# Designing an antibody Fv against CyaY

This site on CyaY, an iron-sulfur cluster assembly protein from *Pseudoalteromonas atlantica*, sets exposed hydrophobic side chains on a β-sheet beside polar, charged loops. A binder has to cover the first while compensating the second for any water it displaces.

Target: MNDSQYHQLIDDLLINLEEMLDDVEADIDYESASSILTLIFVNGSKIIINKQPPLHQLWVATKFNGHHFNYQDGLWIDERTGVEFWQFMNDAASKQAEVPVSFPRPTE

Starting Fv: VH: QVQLQESGPGLVKPSQTLSLTCSFSGFDVSNVFLIIGWIRQPSGKGLEWLAHIFILFDEHYNPSLKSRLTISKDTSKNQVSLKITSVTAADTAVYFCARFDFKYDNIDSWGQGTLVTVSS VL: DIQMTQSTSSLSASVGDRVTITCRASQSIIGALNWYQQKPGKAVKLLIYWASSLQSGVPSRFSGSGSGTDYTLTISSLQQEDFATYFCQQGIEWPTTFGQGTKLEIK

Co-folded model of the target and the binder:
């Protein structure tokens, strides 16, 4: 994967997540600046998502832990746990929103 | 040439608030994953993580101490501070400021530590 | 919380010996295990990260191994300057937790 492909994959992921955040029933605000996406929950907690171009990774910090995703076979996979990004986000956002959150998967 | 230096009161009376300051330099403060935090070690005992803060993001606390801890940042001075309320003798320890590495979840730079004694 | 156990609190060895220090996690940490060296009057030093990766500037006589719940730090030929206390730390979840330490003493 070259740098141009990496940036396109991340930009597409972040656009999809922002669109999903507009559609979820839970009250989740977000801010996007300089390729950093910050989710802001009613209880004041946050999730920060940012690209890491030198490693071709996607980095996520939650209230509970930090996570590092690699692109493998069309999926973003946590390098230590093996959990897929959207499955991870459903769990993390549900915990921090304190209500169930499910991101609809993008149509392929 | 990263540097971390703790500053603290040395002696604190029981029931008072312990305040510590970490002055840091040599880190990229525009890095959204820059993390500075606090670890303590009572005499002859193990290390205990207290809290850390992303300079550009949120703070995180040890759940066992969360009600007594406040970590804060002053980015204009490159400082991170820790407060521990209602101290007892169990809070006597060496307190370390440290840089937490987000990539590997290790602690790759430590200050020299500052001793705080809680005594009446 | 994940509890980290170093069952040996103190070890005695001679210069030139091969020394092994062990650490056990209360549940699998999938290799997210870091090792530190602490000497009196000096800043704590990271030795090994992610179970087996050697930190820059650390002598090659230090090595780490393990997986799941069981991890080891090995010093292949003990030197005079290796007198210290060694701690393990899990880096898989917050709160991060440490072993109680193993003090390495020269005979």
């Amino acid at each position: 994967m070259n740098d141009s492909q990496y940036h396109q994959l991340i930009d597409d992921l972040l656009i999809n997540l922002e669109e999903m955040l507009d559609d979820v029933e839970a009250d989740i605000d977000y801010e996007s600046a300089s390729s950093i996406l910050t989710l802001i929950f009613v209880n004041g907690s946050k999730i920060i998502i940012n690209k890491q171009p030198p490693l071709h990774q996607l980095w996520v910090a939650t209230k509970f832990n930090g996570h590092h995703f690699n692109y493998q076979d069309g999926l973003w996979i946590d390098e230590r746990t093996g959990v897929e990004f959207w499955q991870f986000m459903n769990d993390a956002a549900s915990k921090q929103a304190e209500v169930p959150v499910s991101f609809p998967r993008p149509t392929e | 040439q990263v540097q971390l230096q703790e500053s603290g009161p040395g002696l604190v009376k029981p029931s008072q608030t312990l305040s510590l300051t970490c002055s840091f330099s040599g880190f990229d403060v525009s890095n959204v994953f820059l993390i500075i935090g606090w670890i303590r070690q009572p005499s002859g005992k193990g290390l205990e993580w207290l809290a850390h803060i992303f300079i550009l993001f949120d703070e995180h606390y040890n759940p066992s101490l969360k009600s007594r801890l406040t970590i804060s940042k002053d980015t204009s001075k490159n400082q991170v501070s820790l407060k521990i309320t209602s101290v007892t003798a169990a809070d006597t320890a060496v307190y370390f400021c440290a840089r937490f590495d987000f990539k590997y979840d290790n602690i790759d730079s430590w200050g020299q530590g500052t001793l705080v004694t809680v005594s009446s | 919380d994940i509890q980290m156990t170093q069952s040996t609190s103190s070890l005695s060895a001679s210069v030139g010996d091969r020394v092994t220090i062990t650490c056990r996690a209360s549940q699998s940490i999938i290799g997210a295990l870091n090792w530190y060296q602490q000497k009196p009057g000096k800043a704590v030093k990271l030795l090994i990260y992610w179970a087996s990766s050697l930190q820059s500037g650390v002598p090659s006589r230090f090595s780490g191994s393990g997986s799941g719940t069981d991890y080891t730090l090995t010093i292949s030929s003990l030197q005079q300057e290796d007198f210290a206390t060694y701690f393990c730390q899990q880096g898989i979840e917050w709160p991060t937790t440490f072993g109680q330490g193993t003090k390495l003493e020269i005979k």

All structures and outcomes are computed rather than measured, so rankings reflect predicted binding. Numbering is sequential along each chain, and residues without a heavy-chain or light-chain label belong to the target. Each variant is built on and compared with the best design so far, and its mutations carry forward only where stated.

## Heavy-chain Val32 to Ile and His60 to Phe; light-chain Trp50 to Lys

Heavy-chain Val32 touches Ile36 and Asn50, heavy-chain His60 touches Lys63, and light-chain Trp50 covers Glu79 and Arg80. The variant ranks about the same. Isoleucine keeps Ile36 and phenylalanine keeps Lys63, while lysine finds no steady partner, suggesting that the tryptophan is dispensable.

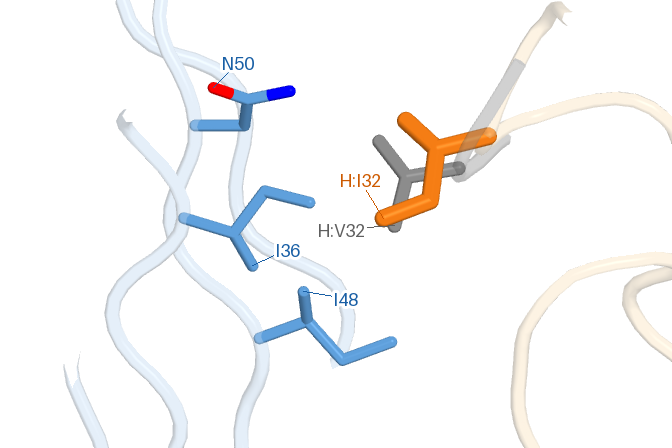
Heavy-chain Val32 to Ile, with the old side chain gray, the new one orange, and target Ile36, Ile48 and Asn50 blue. Only one of the repeated predictions is pictured each time, with dashes for its possible hydrogen bonds; only those that persist from model to model count as bonds in the text.

## Heavy-chain Val32 to Ile; light-chain Ala32 to Ile and Trp50 to Lys

The valine and tryptophan start as above, and light-chain Ala32 only grazes Arg80. This combination ranks better and is carried forward. Heavy-chain Ile32 adds Ile48, light-chain Ile32 rests against Arg80, and the lysine brushes Glu79. Fuller nonpolar packing probably helps.

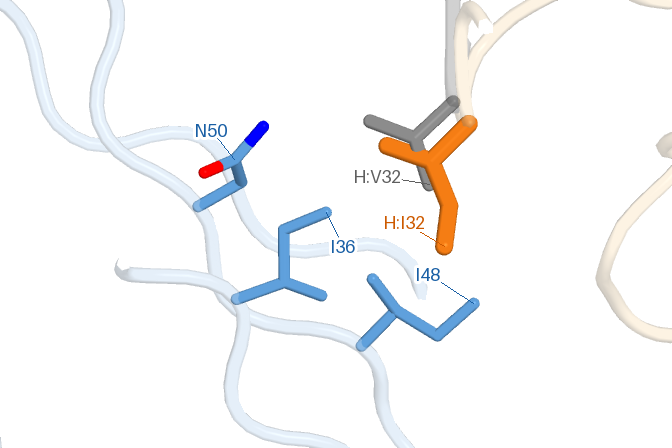
Heavy-chain Val32 to Ile beside Ile36, Ile48 and Asn50.

## Heavy-chain His60 to Phe and Asp105 to Thr; light-chain Ser52 to Asp

Heavy-chain His60 now hydrogen-bonds to the Thr62 and Lys63 backbone, heavy-chain Asp105 forms a salt bridge with Arg80, and the serine has no steady contact. The result ranks far worse. No reliable pose emerges to explain why.

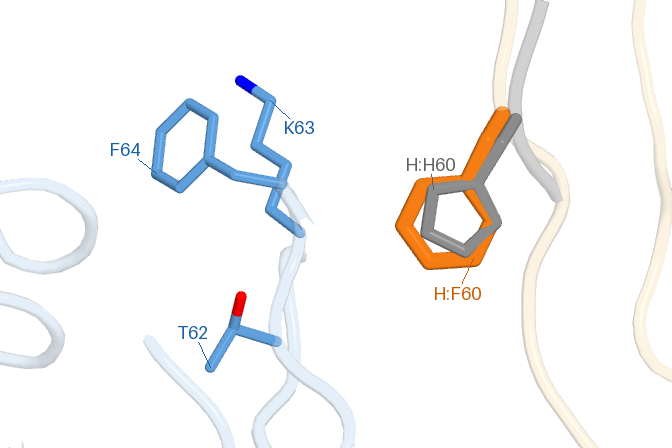
Heavy-chain His60 to Phe near Thr62, Lys63 and Phe64.

## Heavy-chain Lys103 to Glu; light-chain Ile32 to Tyr and Trp94 to Phe

Heavy-chain Lys103 lies against Leu55 and Trp59, light-chain Ile32 against Arg80, and light-chain Trp94 along Phe64, Asn65 and Gly66. The variant ranks worse. Glutamate and tyrosine preserve the packing and add hydrogen bonds, but the smaller phenylalanine hardly reaches its loop, a plausible cause.

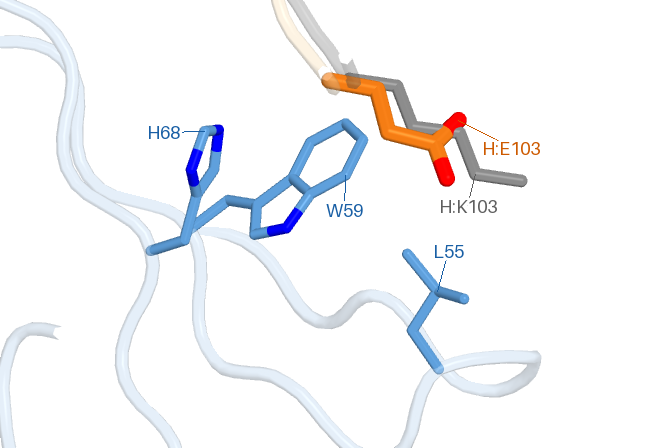
Heavy-chain Lys103 to Glu with Leu55, Trp59 and His68.

## Heavy-chain Ile32 to Phe, Phe33 to Ser and Phe102 to Gln

The isoleucine covers Ile36, Ile48 and Asn50. Both original phenylalanines touch Trp59, with heavy-chain Phe102 also reaching Ala61, Gly66 and His68. These mutations rank far worse. The pose shifts: the new phenylalanine reaches Trp59, serine loses contact, and glutamine bonds to Gln52. Removing two rings from around Trp59 is probably costly.

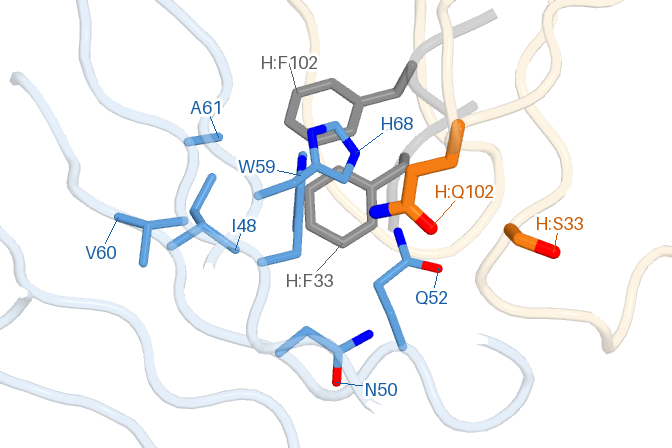
Heavy-chain Phe102 to Gln and Phe33 to Ser around Gln52, Trp59 and His68.

## Heavy-chain Ile32 to Val; light-chain Ile32 to Val and Lys50 to Trp

Heavy-chain Ile32 covers the Ile36 patch, light-chain Ile32 meets Arg80, and the lysine skims Glu79. The ranking is essentially unchanged. Heavy-chain Val32 keeps only Ile36, while both new light-chain residues touch Arg80. This variant differs from the start only by light-chain Ala32 to Val, suggesting that this position supplies the earlier gain.

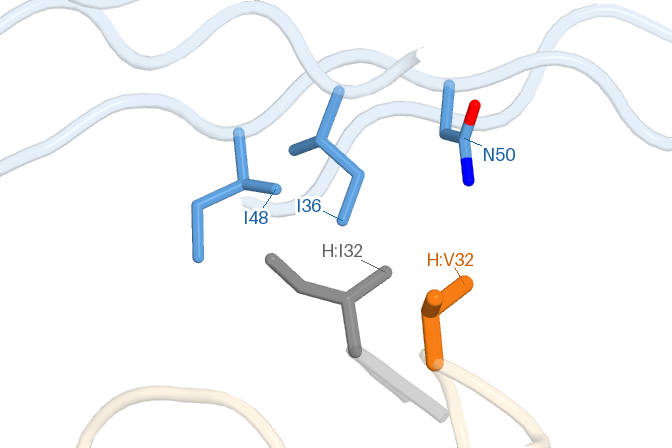
Heavy-chain Ile32 to Val beside Ile36, Ile48 and Asn50.

## Heavy-chain Ile32 to His, Phe33 to Met and Phe57 to Ala

All three sit on the sheet, where heavy-chain Phe57 spans Lys46, Ile47, Ile48 and Ala61. The design ranks worse. Methionine preserves contact with Asn50 and Trp59, but histidine keeps only Ile36 and alanine only Ile48, so reduced hydrophobic coverage is the likely cost.

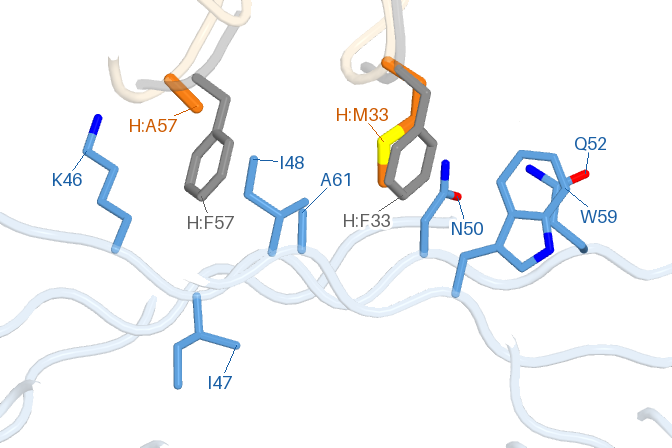
Heavy-chain Phe57 to Ala and Phe33 to Met over Lys46, Ile48 and Trp59.

## Heavy-chain His60 to Phe and Lys103 to Gly; light-chain Ile92 to Leu

The histidine bonds to Thr62 and Lys63, the lysine touches Leu55 and Trp59, and the light-chain Ile92 backbone bonds to Asn65 and Arg80. Together the mutations rank worse. Glycine and leucine make backbone bonds to Arg80, while phenylalanine only skims Lys63. Losing the Asn65 bond may contribute, but no single cause stands out.

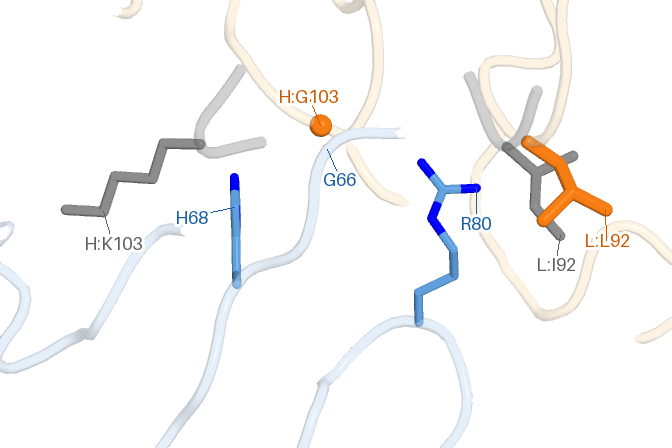
Heavy-chain Lys103 to Gly and light-chain Ile92 to Leu near His68 and Arg80, with the old binder overlaid on the new pose.

## Heavy-chain Ile32 to Met and His60 to Asp; light-chain Ile92 to Gln

The original residues engage, respectively, the Ile36 patch, the Lys63 loop, and Asn65 with Arg80. This variant ranks far worse. Methionine loses Asn50, aspartate hardly meets the loop, and glutamine loses Asn65. Glutamine also lies against Arg80 while light-chain Ile32 no longer does, so a disturbed fit at both loops may be responsible.

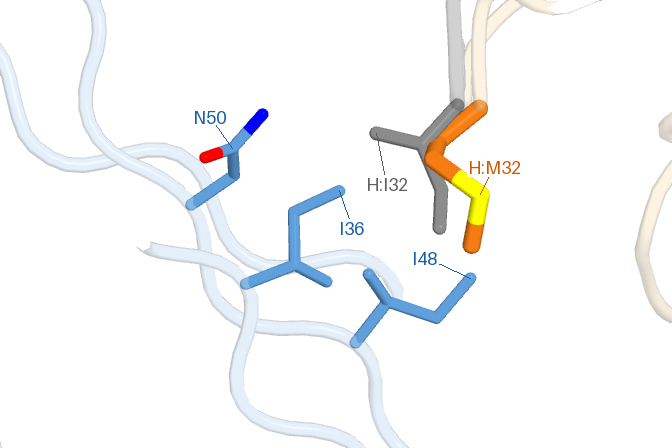
Heavy-chain Ile32 to Met with Ile36, Ile48 and Asn50.

## Heavy-chain Lys103 to Tyr; light-chain Ile32 to Gly and Ile92 to Tyr

The lysine rests on Leu55 and Trp59, and both isoleucines engage Arg80. The combination ranks worse. Heavy-chain Tyr103 gains His68 and Glu79, but light-chain positions 30, 32 and 92 all release Arg80, which probably outweighs that gain.

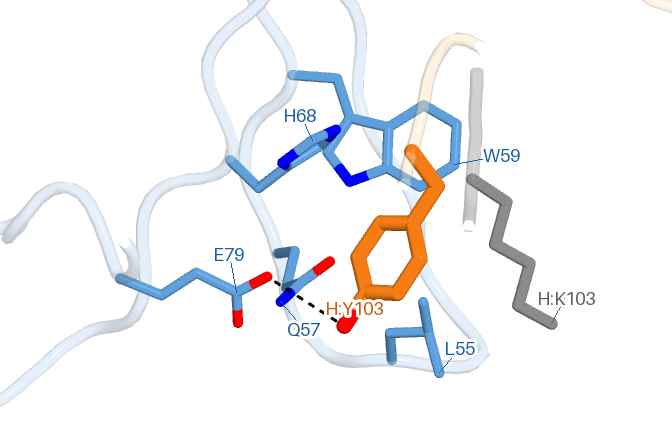
Heavy-chain Lys103 to Tyr among Trp59, His68 and Glu79.

## Heavy-chain Phe54 to Tyr, Phe57 to Trp and Asp58 to Gln

Both phenylalanines touch Ala61, and the aspartate touches Lys46. The new design ranks worse. Tyrosine keeps Ala61 and glutamine bonds to the Lys46 backbone, but tryptophan trades Ile47 and Ala61 for Thr38. Extra bulk may unsettle the fit, since light-chain Trp94 also loses Phe64 and Gly66.

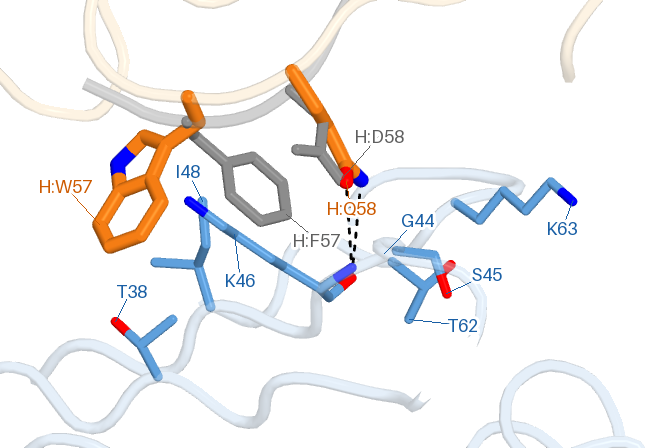
Heavy-chain Phe57 to Trp and Asp58 to Gln near Thr38, Lys46 and Ile48.

## Heavy-chain His60 to Phe and Lys103 to Tyr; light-chain Ile30 to Ser

The histidine holds the Lys63 loop, the lysine meets Leu55 and Trp59, and light-chain Ile30 flanks Arg80. The variant ranks far worse. Its pose is too uncertain for contacts to supply a reason.

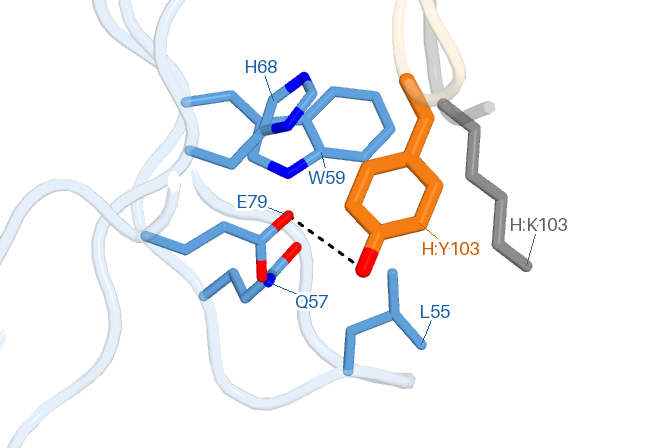
Heavy-chain Lys103 to Tyr with Leu55, Trp59 and Glu79.

## Heavy-chain Asp28 to Ser and His60 to Phe; light-chain Pro95 to Val

Only the histidine has steady target contacts, at Thr62 and Lys63. This variant ranks far better and becomes the best design so far. Phenylalanine stays against Lys63, while light-chain Trp94 gains Ala61 and a hydrogen bond to the Thr62 backbone. Replacing the adjacent proline may let the tryptophan settle, although no mutation is tested alone.

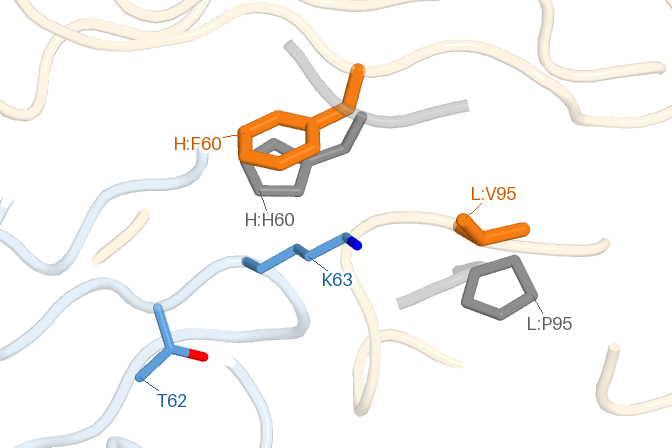
Heavy-chain His60 to Phe and light-chain Pro95 to Val near Thr62 and Lys63.

## Heavy-chain Phe60 to Tyr, Phe102 to Ser and Asp105 to Gln

Heavy-chain Phe60 touches Lys63, heavy-chain Phe102 covers the Trp59 patch, and the aspartate pairs with Arg80. The result ranks far worse. In a shifted pose, tyrosine and serine make only glancing contact, and glutamine bonds to Asn65. Loss of the central ring is again a likely cause.

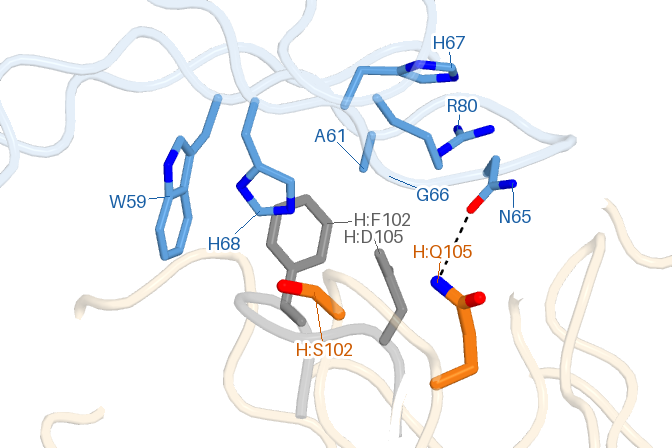
Heavy-chain Phe102 to Ser and Asp105 to Gln with Trp59, Asn65 and Arg80.

## Heavy-chain Lys103 to Tyr and Asp105 to Asn; light-chain Ile32 to Gly

The lysine engages Leu55, Trp59 and His68, while the aspartate and isoleucine hold Arg80. These changes rank far worse. Tyrosine moves toward Gly66, His67 and Arg80, but asparagine and glycine lose contact. Stripping light-chain packing from Arg80 may again hurt.

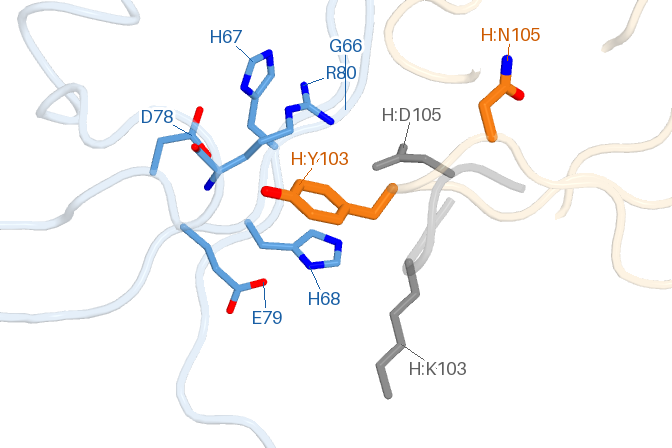
Heavy-chain Lys103 to Tyr and Asp105 to Asn near His68 and Arg80, with the old binder overlaid on the new pose.

## Heavy-chain Phe33 to Val and Lys103 to Asn; light-chain Trp94 to Thr

The phenylalanine and lysine both touch Trp59, and light-chain Trp94 grips the Phe64 loop. The design ranks far worse and yields no dependable pose. Losing two large aromatics is a plausible explanation, though contacts cannot confirm it.

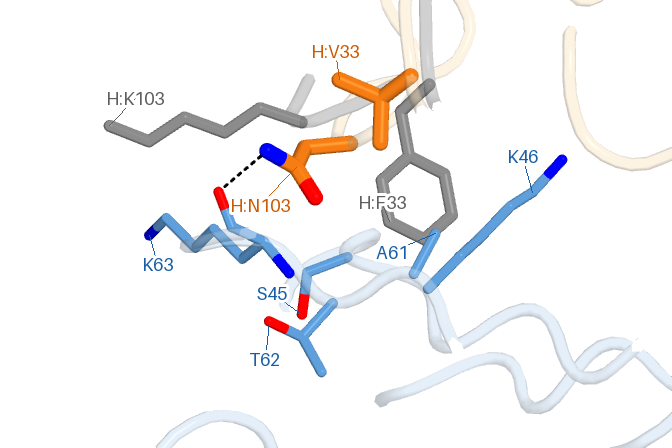
Heavy-chain Lys103 to Asn and Phe33 to Val with Lys46, Ala61 and Lys63, the old binder overlaid on the new pose.

## Heavy-chain Lys103 to Gly and Asp105 to Thr; light-chain Ile92 to Tyr

The lysine meets Leu55, Trp59 and His68, the aspartate pairs with Arg80, and the isoleucine backbone bonds to Asn65 and Arg80. The variant ranks better, and all three mutations are kept. Threonine makes no steady contact, but glycine's backbone bonds to Arg80, and light-chain Tyr92 lies against it while retaining both backbone bonds. Heavy-chain Tyr104 now touches His68 and bonds to Glu79. Together these gains appear to outweigh the lost salt bridge.

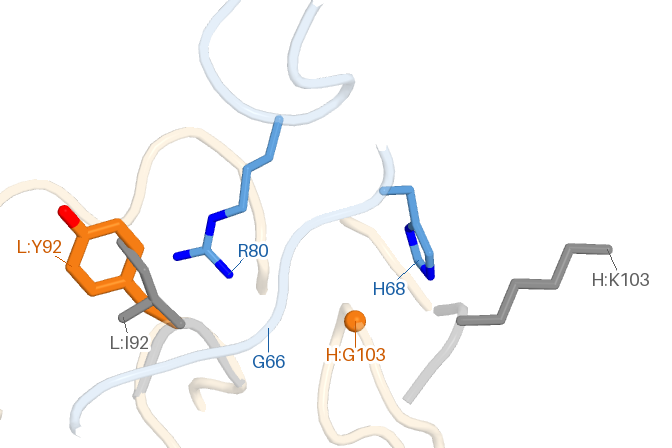
Heavy-chain Lys103 to Gly and light-chain Ile92 to Tyr near His68 and Arg80, with the old binder overlaid on the new pose.

## Heavy-chain Gly103 to Asp; light-chain Tyr92 to Phe and Glu93 to Asp

The glycine and tyrosine hold Arg80, while the glutamate brushes Phe64 and Asn65. This set ranks far worse. Light-chain Asp93 changes little, but phenylalanine stops packing against Arg80. Heavy-chain Asp103 turns to His68 as heavy-chain Tyr104 loses its contacts, apparently undoing the previous gains.

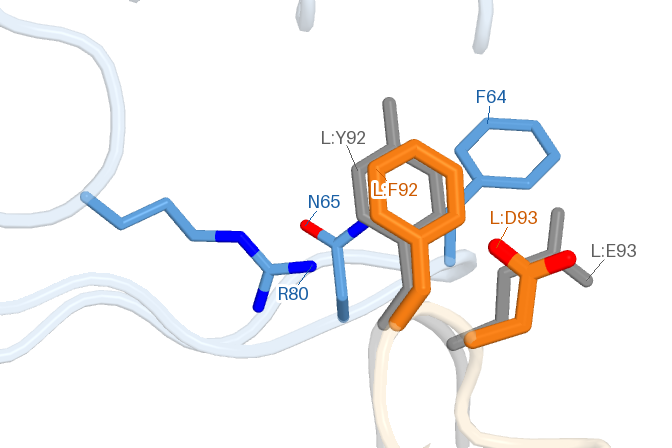
Light-chain Tyr92 to Phe and Glu93 to Asp beside Phe64, Asn65 and Arg80.

## Light-chain Ile32 to Asp, Tyr92 to Leu and Glu93 to Asn

The isoleucine and tyrosine flank Arg80, and the glutamate grazes the Phe64 loop. The variant ranks far worse. Aspartate forms a salt bridge with Arg80 and asparagine adds backbone bonds to Phe64 and Asn65, but leucine scarcely reaches the target. Charge pairing seems a poor substitute for the lost packing.

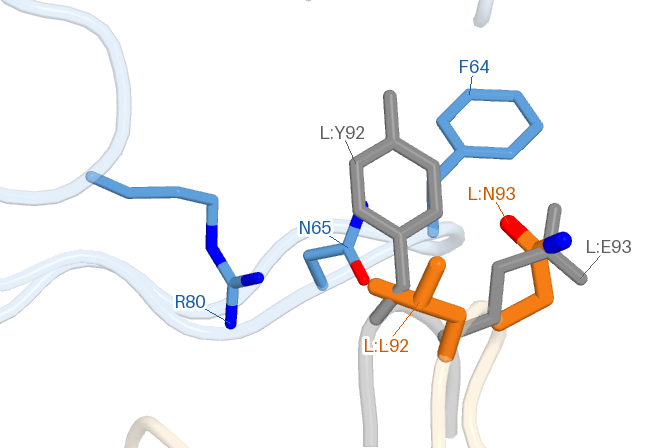
Light-chain Tyr92 to Leu and Glu93 to Asn beside Phe64, Asn65 and Arg80.

## What the predictions favor

The best design overall ranks far better than the start. It carries heavy-chain Ser28, Ile32, Phe60, Gly103 and Thr105 with light-chain Ile32, Lys50, Tyr92 and Val95.

Final Fv: VH: QVQLQESGPGLVKPSQTLSLTCSFSGFSVSNIFLIIGWIRQPSGKGLEWLAHIFILFDEFYNPSLKSRLTISKDTSKNQVSLKITSVTAADTAVYFCARFDFGYTNIDSWGQGTLVTVSS VL: DIQMTQSTSSLSASVGDRVTITCRASQSIIGILNWYQQKPGKAVKLLIYKASSLQSGVPSRFSGSGSGTDYTLTISSLQQEDFATYFCQQGYEWVTTFGQGTKLEIK

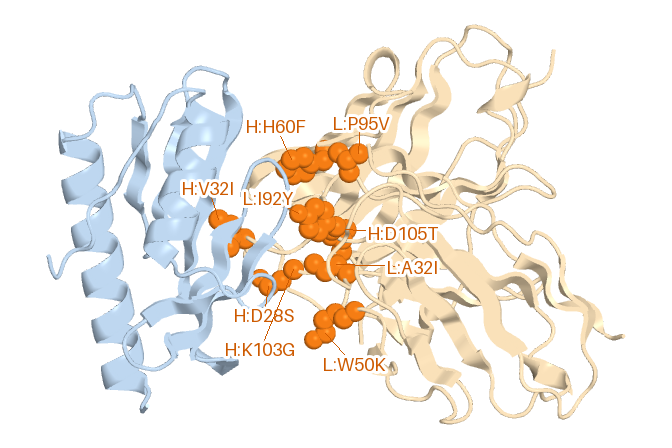
The final complex, with the target pale blue, the binder pale orange, and side chains that differ from the start as orange spheres.

On the sheet, the predictions favor hydrophobic cover: heavy-chain Phe33 and Phe102 around Trp59, heavy-chain Phe57 over Ile48 and Ala61, and isoleucine or valine at heavy-chain position 32. The Phe64 loop suits light-chain Trp94, which offers both a broad ring and a hydrogen-bond donor, and fits most closely in designs with light-chain Val95 and heavy-chain Phe60.

Around Arg80, they favor packing and backbone hydrogen bonds, supplied by a branched nonpolar residue at light-chain position 32 and by light-chain Tyr92 combined with heavy-chain Gly103. Nearby, heavy-chain Tyr104 reaches His68 and Glu79.

The changes to avoid, each seen only alongside other mutations, are shrinking the central aromatics, enlarging the rings at heavy-chain positions 54 and 57, and placing glycine or aspartate at light-chain position 32.